Interviewer: The target is a bacterial bacilliredoxin of the BrxA/BrxB family: MQTFRYNPMAVQPMREELTRLGFEELLTPDDVDRALDEPRGTLLMVVNSVCGCSAGAARPGVRLALQHATRPDRLVTVFAGMEVDATDRARSRFTGYAPSSPQIALFKNGQLVHMLERGDIQGRSADAVAVELRSAFDKHCGPVAVG

The starting minibinder, 94 residues long, is: MMEELEELYQKALRKLERLRRLAKENADGPEGEKILAAAYGMRIMILLIAQAREALENGEEVSEEIVEDFRDFVNEPFKKIDTGYFRGFFVEEQ

In silico complex, binder last:
């Protein structure tokens, strides 16, 4: 039995919206483990998707938030509906949260410290999402070191 | 599931026609470009829904999460969708 996946060419621009910002795409469960098993630092994970909330709020909100001086050390993403196994593995690390799309998760030293679920994103502007993300970055991420 | 995909497909077709009309009405303003991008995005969504319907007819599994993505996109007001990722398609065609 085959499981439906989106046409890769149709979703490529949605991937590029994040990779252009420096996100690394995690394509396999092993990729996810390597990223999330890192014991130090901060990491932002975006569960990317085709949905309107991702297009209208999550991806542009992340773009705006990353203009902030304080930001996570690493940026990673999985694509729900394409890399199903990688997405499932990432979601297994979102302790206390059910699967939803989109999701934006902030990890500090391997521990989940902030989550925006679909319900936190739906109906909000990209600016509102960015405000919440910048607040989380300020709380959990160190300032950029000045040499 | 097939019944909902058919409903979403038809709704997307109707929204695409409305978006194309609005794009013509707003061709000279900054809203025109955004409306064209939204129309292109809806065109992509129509193709993806058709692909999923064909997959179901062929015995493939389509997850509820995928149907939820279609539902959310088709029902989202076009003015809230940041369509920047679709603008590249329109630029290349021009």
């Amino acid at each position: 039995m085959q499981t439906f996946r989106y046409n890769p060419m149709a979703v490529q621009p949605m991937r590029e919206e994040l990779t252009r910002l420096g996100f690394e795409e995690l394509l396999t469960p092993d990729d996810v483990d390597r990223a999330l098993d890192e014991p130090r630092g901060t990491l932002l994970m975006v569960v990317n998707s085709v949905c309107g909330c991702s297009a209208g709020a999550a991806r542009p909100g992340v773009r705006l938030a990353l203009q902030h001086a304080t930001r996570p050390d690493r940026l990673v993403t999985v694509f729900a509906g394409m890399e199903v196994d990688a997405t499932d593995r990432a979601r297994s690390r979102f302790t206390g949260y059910a699967p939803s799309s989109p999701q934006i998760a902030l990890f500090k030293n391997g521990q989940l410290v902030h989550m925006l679920e679909r319900g936190d994103i739906q109906g909000r502007s990209a600016d509102a999402v960015a405000v919440e993300l910048r607040s989380a970055f300020d709380k959990h991420c160190g300032p950029v070191a000045v040499g | 599931m097939m019944e909902e995909l058919e409903e979403l497909y038809q709704k997307a077709l109707r929204k695409l026609e409305r978006l194309r009309r609005l794009a013509k009405e707003n061709a000279d303003g900054p809203e025109g470009e955004k409306i064209l991008a939204a129309a292109y995005g809806m065109r992509i969504m129509i193709l993806l829904i058709a692909q999923a319907r064909e997959a179901l007819e062929n015995g493939e599994e389509v997850s509820e999460e995928i149907v939820e993505d279609f539902r959310d996109f088709v029902n989202e007001p076009f003015k809230k969708i940041d369509t920047g990722y679709f603008r590249g398609f329109f630029v290349e065609e021009q």

Where do they meet?

Designer: The binder's second and third helices cover the target's Phe4 and Tyr6, near its N-terminus, and the stretch from Val50 to Cys53. The target's Arg91 and Arg118 offer positive charges to acids on the third helix. All structures here are computed, and each outcome reflects a prediction about the interface, not a measured affinity.

Interviewer: What happens when the binder takes Q51E, K80E and F89Y?

Designer: Predicted binding is greatly improved, and this design becomes the running best. In the second helix, Gln51 hydrogen-bonds to the backbone of the target's Arg5 and Asn7, whereas Glu51 packs against and hydrogen-bonds to Asn7, still touching Phe4. Positions 80 and 89 end up without steady contacts. The pose shifts, bringing the binder's Asp69 against the target's Tyr6. No single substitution can take the credit.

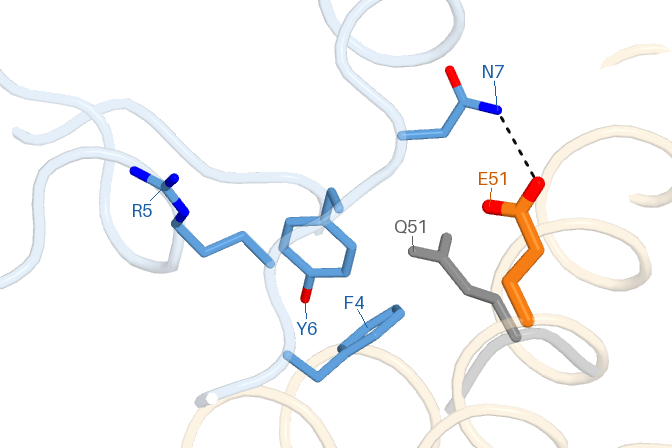
Q51E beside Phe4, Arg5, Tyr6 and Asn7, with the old side chain gray, the new one orange and the target's residues blue. Each close-up shows one of several predicted models, with close polar atoms joined by dashes; only those that persist from model to model count as bonds in the text.

Interviewer: And G59F, in a loop?

Designer: Predicted binding is essentially unchanged, so the running best stays. Gly59 only grazes the target's Met1, and the new ring finds no lasting partner, although the pose moves.

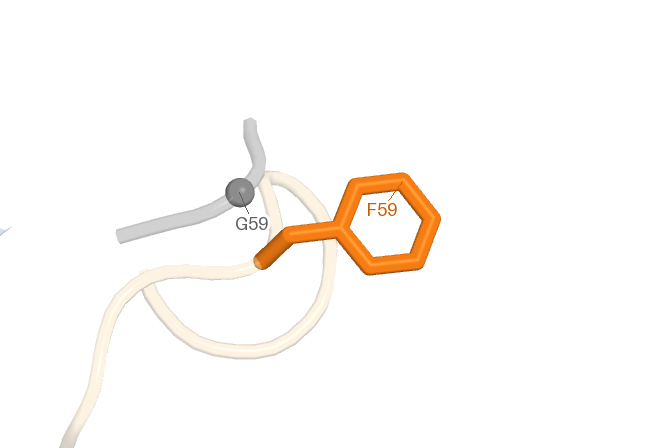
G59F, with no target residue close enough to draw.

Interviewer: How about E60D with E80M?

Designer: That design is predicted to bind worse and is dropped. Asp60 adds a hydrogen bond to the backbone of the target's Gln2, and Met80 reaches its Gly52 and Cys53. But the binder shifts, and its Asp72 loses packing against the target's Cys51 and Arg118, along with a bond to the Gly52 backbone. Those losses may outweigh the gains.

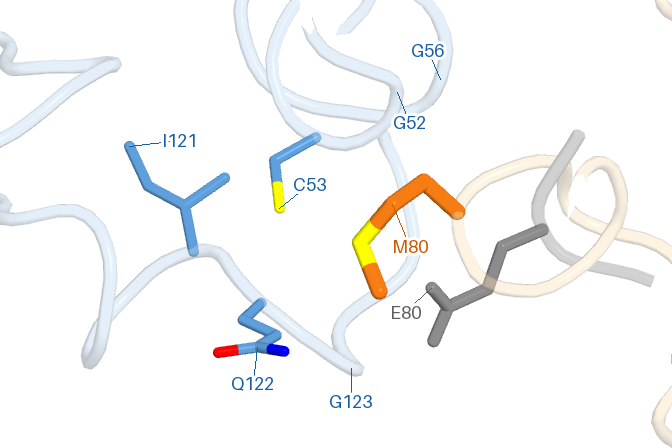
E80M near the target's Gly52, Cys53, Gly56 and Gln122.

Interviewer: What does E76D do alone?

Designer: It is predicted to be very damaging, and is rejected. Glu76, in the loop after the third helix, merely brushes the target's Gly52, Cys53 and Gln122, yet shortening it by one carbon leaves no reliable pose. Such faint contacts don't explain so large an effect.

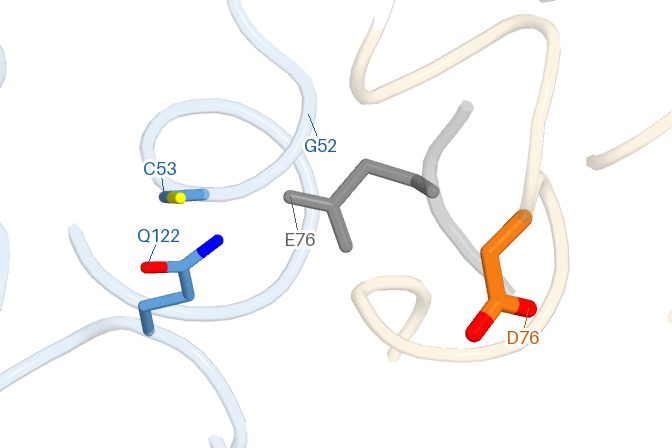
E76D beside the target's Gly52, Cys53 and Gln122.

Interviewer: What about A55D and E80L?

Designer: They are predicted to weaken binding severely, so neither stays. Ala55, in the second helix, rests against the target's Phe4, while Glu80 has no steady partner. The variant cannot be placed with confidence. Pressing a charge against an aromatic ring is a plausible cause, though Leu80 could contribute.

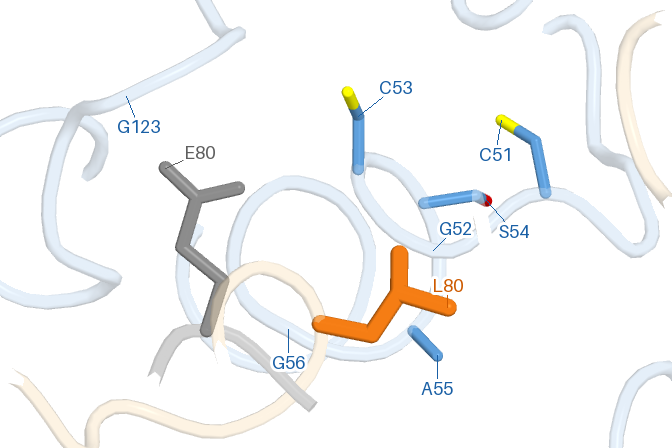
E80L laid onto the earlier design's pose, near the target's Gly52, Cys53 and Gly56.

Interviewer: And F70N with F73L, both in the third helix?

Designer: Predicted binding is sharply reduced, and the pair is discarded. Phe70 lies against the target's Tyr6, and Phe73 skims Val50, Cys51 and Gly52. No dependable pose remains. Polar asparagine may be a poor replacement beside Tyr6, but both rings go at once.

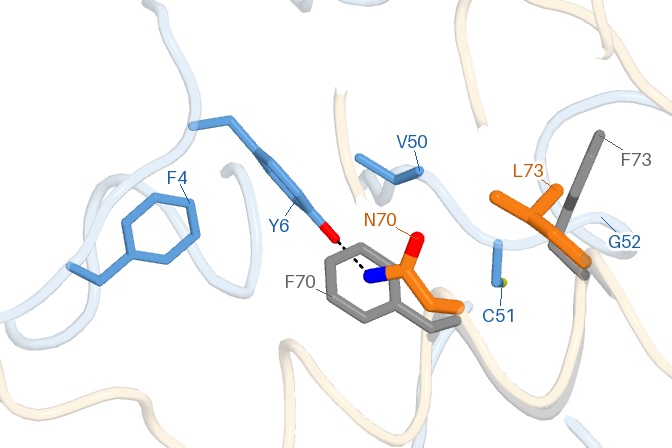
F70N and F73L near the target's Phe4, Tyr6, Val50, Cys51 and Gly52.

Interviewer: How do D72E and T83V fare?

Designer: They are predicted to be tolerated, with no gain, and aren't carried forward. The longer Glu72 still packs against the target's Cys51 and Arg118, but lacks aspartate's salt bridge to Arg118 and hydrogen bond to the Gly52 backbone. Position 83 makes no steady contact either way. The contacts don't show why those lost bonds cost so little.

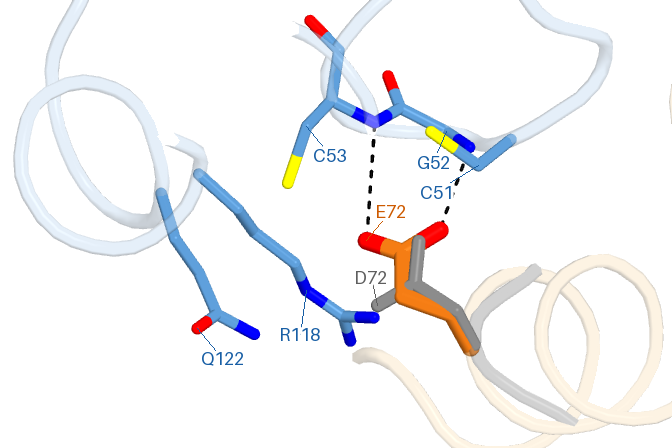
D72E among the target's Cys51, Gly52, Cys53, Arg118 and Gln122.

Interviewer: What comes of E76K with I81L?

Designer: This design is predicted to bind better and becomes the running best. Lys76 settles against the target's Gly52 and Cys53, which glutamate hardly reached, and Leu81 meets Gly52, where isoleucine had no steady contact. The pose shifts, and the binder's Asp69 lets go of the target's Tyr6. Given the aspartate result, reach may matter at 76, but Leu81 could equally supply the gain.

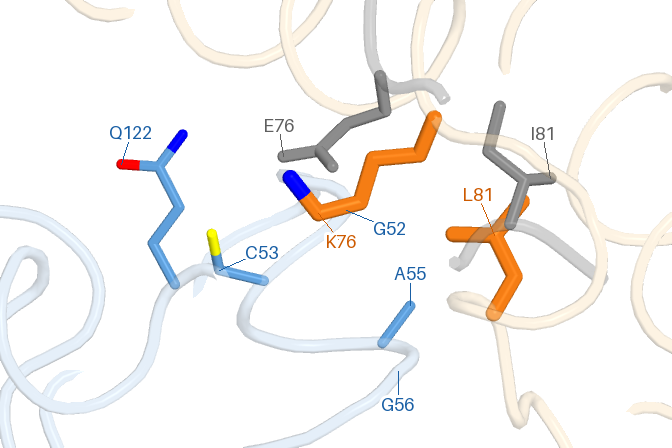
E76K and I81L beside the target's Gly52, Cys53, Ala55, Gly56 and Gln122.

Interviewer: What about E65D, D69K and F70Y, along the third helix?

Designer: Predicted binding is drastically reduced, and none is kept. Glu65 forms a salt bridge with the target's Arg91 and a hydrogen bond with Ser101. Asp69 touches the target's Cys51, and Phe70 its Tyr6 and Val50. The variant has no trustworthy pose. A shorter acid might miss Arg91, and lysine might be repelled by the target's arginines, but these effects can't be separated from the new hydroxyl at 70.

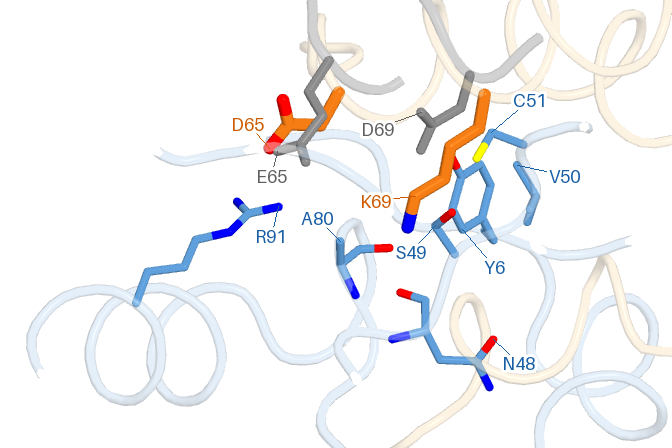
D69K and E65D laid onto the earlier design's pose, near the target's Tyr6, Val50, Cys51 and Arg91.

Interviewer: And E51W with D72N?

Designer: The design is predicted to bind far worse and is set aside, with no convincing placement. Glu51 hydrogen-bonds to the target's Asn7, a role bulky tryptophan may not fill. Asp72 bonds to the target's backbone at Gly52 and Cys53 and pairs with Arg118, and neutral asparagine cannot form that salt bridge. Either substitution could be responsible.

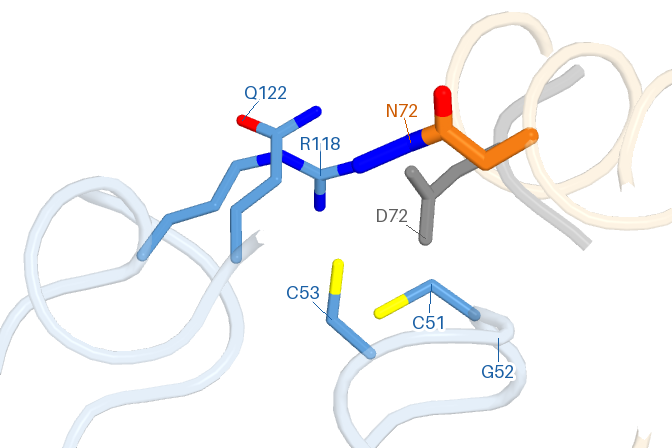
D72N beside the target's Cys51, Gly52, Cys53, Arg118 and Gln122.

Interviewer: How do I44F, E51D and A52S do in the second helix?

Designer: They are predicted to be highly damaging, so the running best holds. Ile44 packs against the target's Ala10, Glu51 against Phe4 while bonding to Asn7, and Ala52 against Phe4. With the new pose uncertain, I can only suggest crowding at 44, too little reach at 51 or unwelcome polarity at 52.

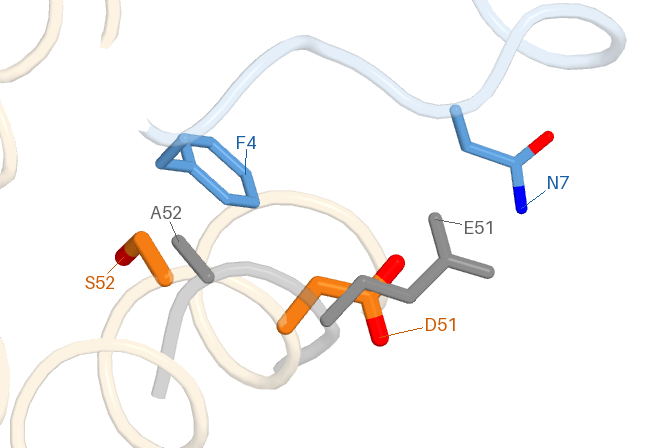
E51D and A52S beside the target's Phe4 and Asn7.

Interviewer: What about K24E, E51Q and R53M?

Designer: They are predicted to weaken binding and are left behind. The restored Gln51 packs against the target's Phe4 and Asn7 and bonds to the Asn7 backbone, while the binder's Leu48 gains the target's Val50. Positions 24 and 53 have no steady contacts before or after. This fits a preference for Glu51, though the other substitutions could act through the binder's fold or charge.

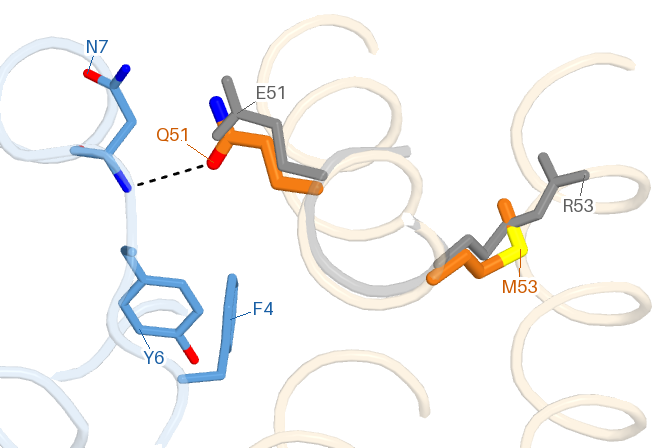
E51Q and R53M near the target's Phe4, Tyr6 and Asn7.

Interviewer: And M45W, E68W and D72T?

Designer: Predicted binding is much reduced, so these go no further. Trp45 touches the target's Val50 as methionine does, and Trp68 covers Cys51 and Arg118, improving on glutamate's glancing contact. Thr72, however, keeps only the bond to the target's Gly52 backbone. As the pose shifts, the binder's Asp69 gains contacts, but Glu51 loses its hydrogen bond and Lys76 its packing. Extra aromatic surface apparently doesn't compensate.

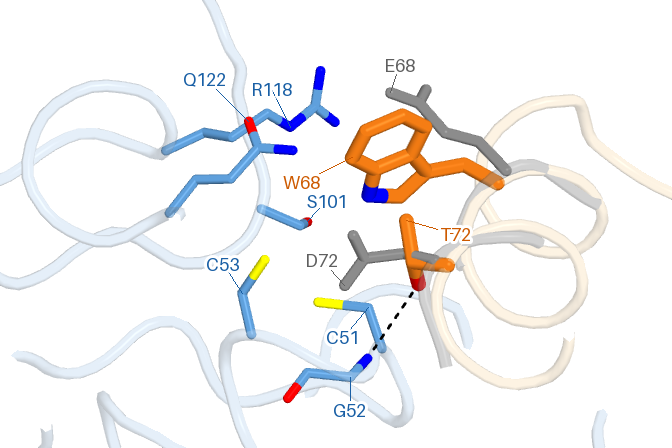
D72T and E68W near the target's Cys51, Gly52, Cys53 and Arg118.

Interviewer: What does F70I do by itself?

Designer: It is predicted to strengthen binding, giving a new running best. Ile70 keeps the contact with the target's Tyr6 and gives up Val50, while the binder's Asp69 gains a hydrogen bond to the target's Ser101. A smaller, still hydrophobic side chain may let the helix seat better. That also fits the poor predictions for designs carrying polar asparagine or larger tyrosine here.

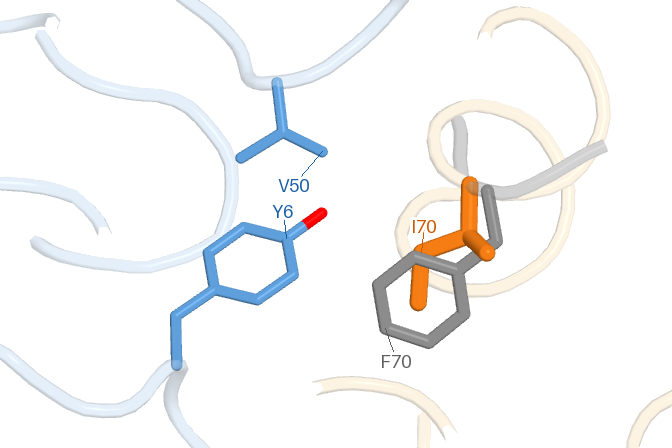
F70I beside the target's Tyr6 and Val50.

Interviewer: How about E51N, E61F and Y89F?

Designer: That combination is predicted to bind much worse and isn't adopted. Asn51 loses the target's Asn7. Phe61 keeps the loop's backbone hydrogen bonds to the target's Gln2 and Phe4 and adds packing on Met1, Thr3 and Val84. Position 89 moves from the target's Pro13 to Val50. In the shifted pose, the binder's Met45 and Asp69 lose the target's Val50 and Cys51, so gains elsewhere seem to come at that stretch's expense.

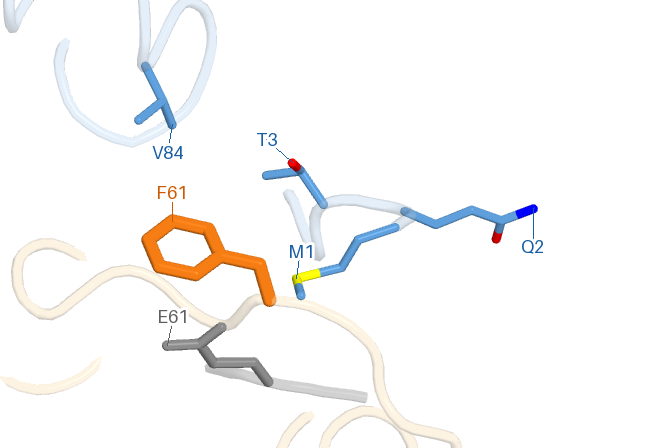
E61F beside the target's Met1, Gln2, Thr3 and Val84.

Interviewer: And I66V with F73Y?

Designer: Predicted binding is about the same, and the running best stands. Val66 holds the target's Phe4 and Tyr6 but no longer reaches Gly81, and the binder's Ile70 slips off Tyr6. Tyr73 covers the target's Cys51, Gly52 and Ala55 just as phenylalanine does. The main nonpolar contacts survive, which may be enough.

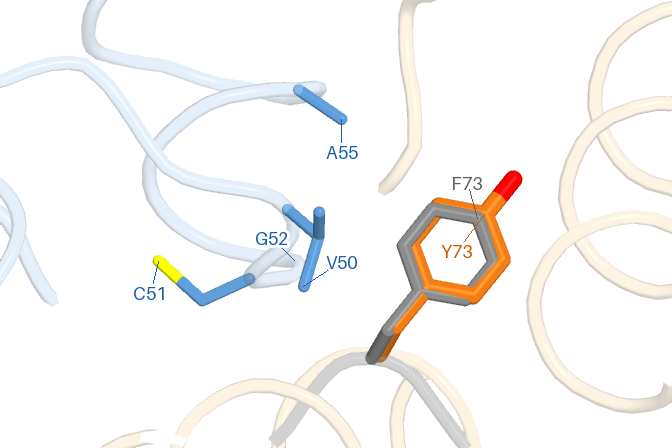
F73Y near the target's Val50, Cys51, Gly52 and Ala55.

Interviewer: What happens with D69V and E80D?

Designer: The pair is predicted to weaken binding greatly and is rejected, with no credible pose. Asp69 packs against the target's Cys51 and hydrogen-bonds to Ser101, a bond valine's side chain cannot make. Glu80 only skims the target's Gly56. That points toward 69, although E76D warns against dismissing faint contacts.

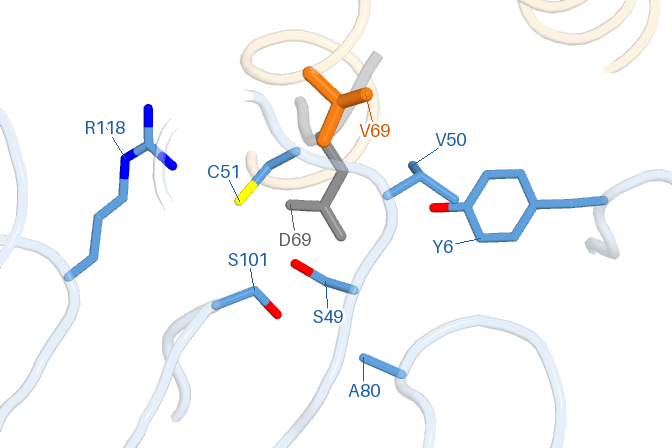
D69V near the target's Tyr6, Val50, Cys51, Ser101 and Arg118.

Interviewer: And G29S?

Designer: It is predicted to be tolerated without benefit, so glycine stays. Neither residue makes steady contact with the target from this loop.

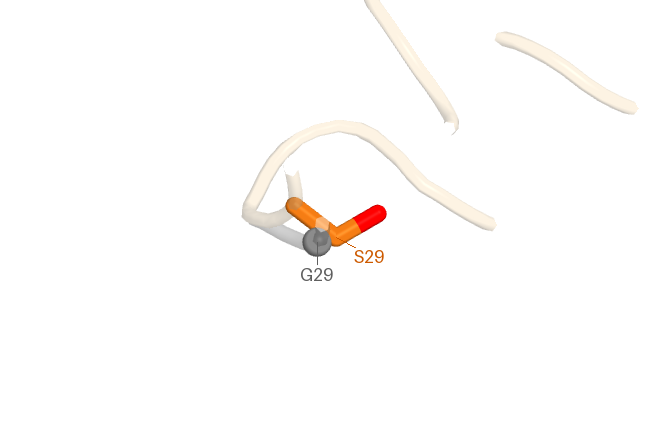
G29S, with no target residue near enough to draw.

Interviewer: Which design comes out best overall?

Designer: The one carrying Q51E, F70I, E76K, K80E, I81L and F89Y. It is predicted to bind far better than the start, with a confidently modelled interface. Its sequence is: MMEELEELYQKALRKLERLRRLAKENADGPEGEKILAAAYGMRIMILLIAEAREALENGEEVSEEIVEDIRDFVNKPFKELDTGYFRGYFVEEQ

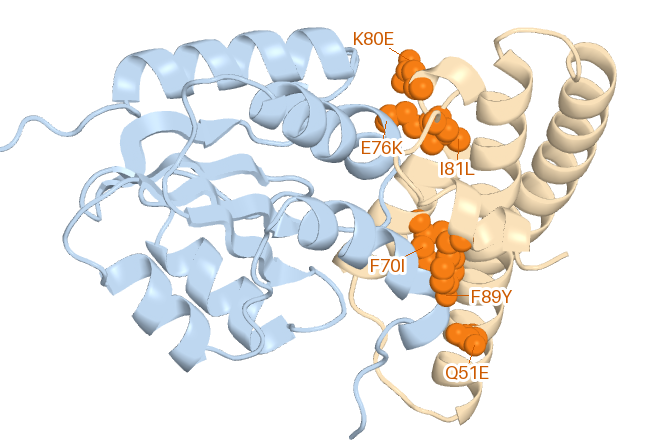
The whole final complex, with the target pale blue, the binder pale orange and side chains that differ from the start as orange spheres.

Interviewer: So what does this target want from a binder?

Designer: The predictions favor nonpolar cover for the target's Phe4 and Tyr6, supplied by the binder's Leu48, Ala52, Ala55, Val62, Ile66 and Ile70. Isoleucine over phenylalanine at 70 is the one gain traced to a single substitution. Alongside, the binder's backbone at 61 pairs with the target's Gln2 and Phe4.

They also favor acids at particular binder positions: Glu51 for the target's Asn7, Glu65 for Arg91, Asp69 for Ser101, and Asp72 for Arg118 and the Gly52 and Cys53 backbone, with glutamate tolerated at 72. The target's stretch from Val50 to Cys53 is best covered by the binder's Met45, an aromatic ring at 73, a long side chain such as lysine at 76, and Leu81.

They argue against aspartate at 76 and, less firmly because those substitutions come in groups, against replacing Glu51, removing the acids at 69 or 72, or making 52, 55 or 70 polar. Added bulk that gains contacts while displacing the existing ones is also predicted to be a poor trade.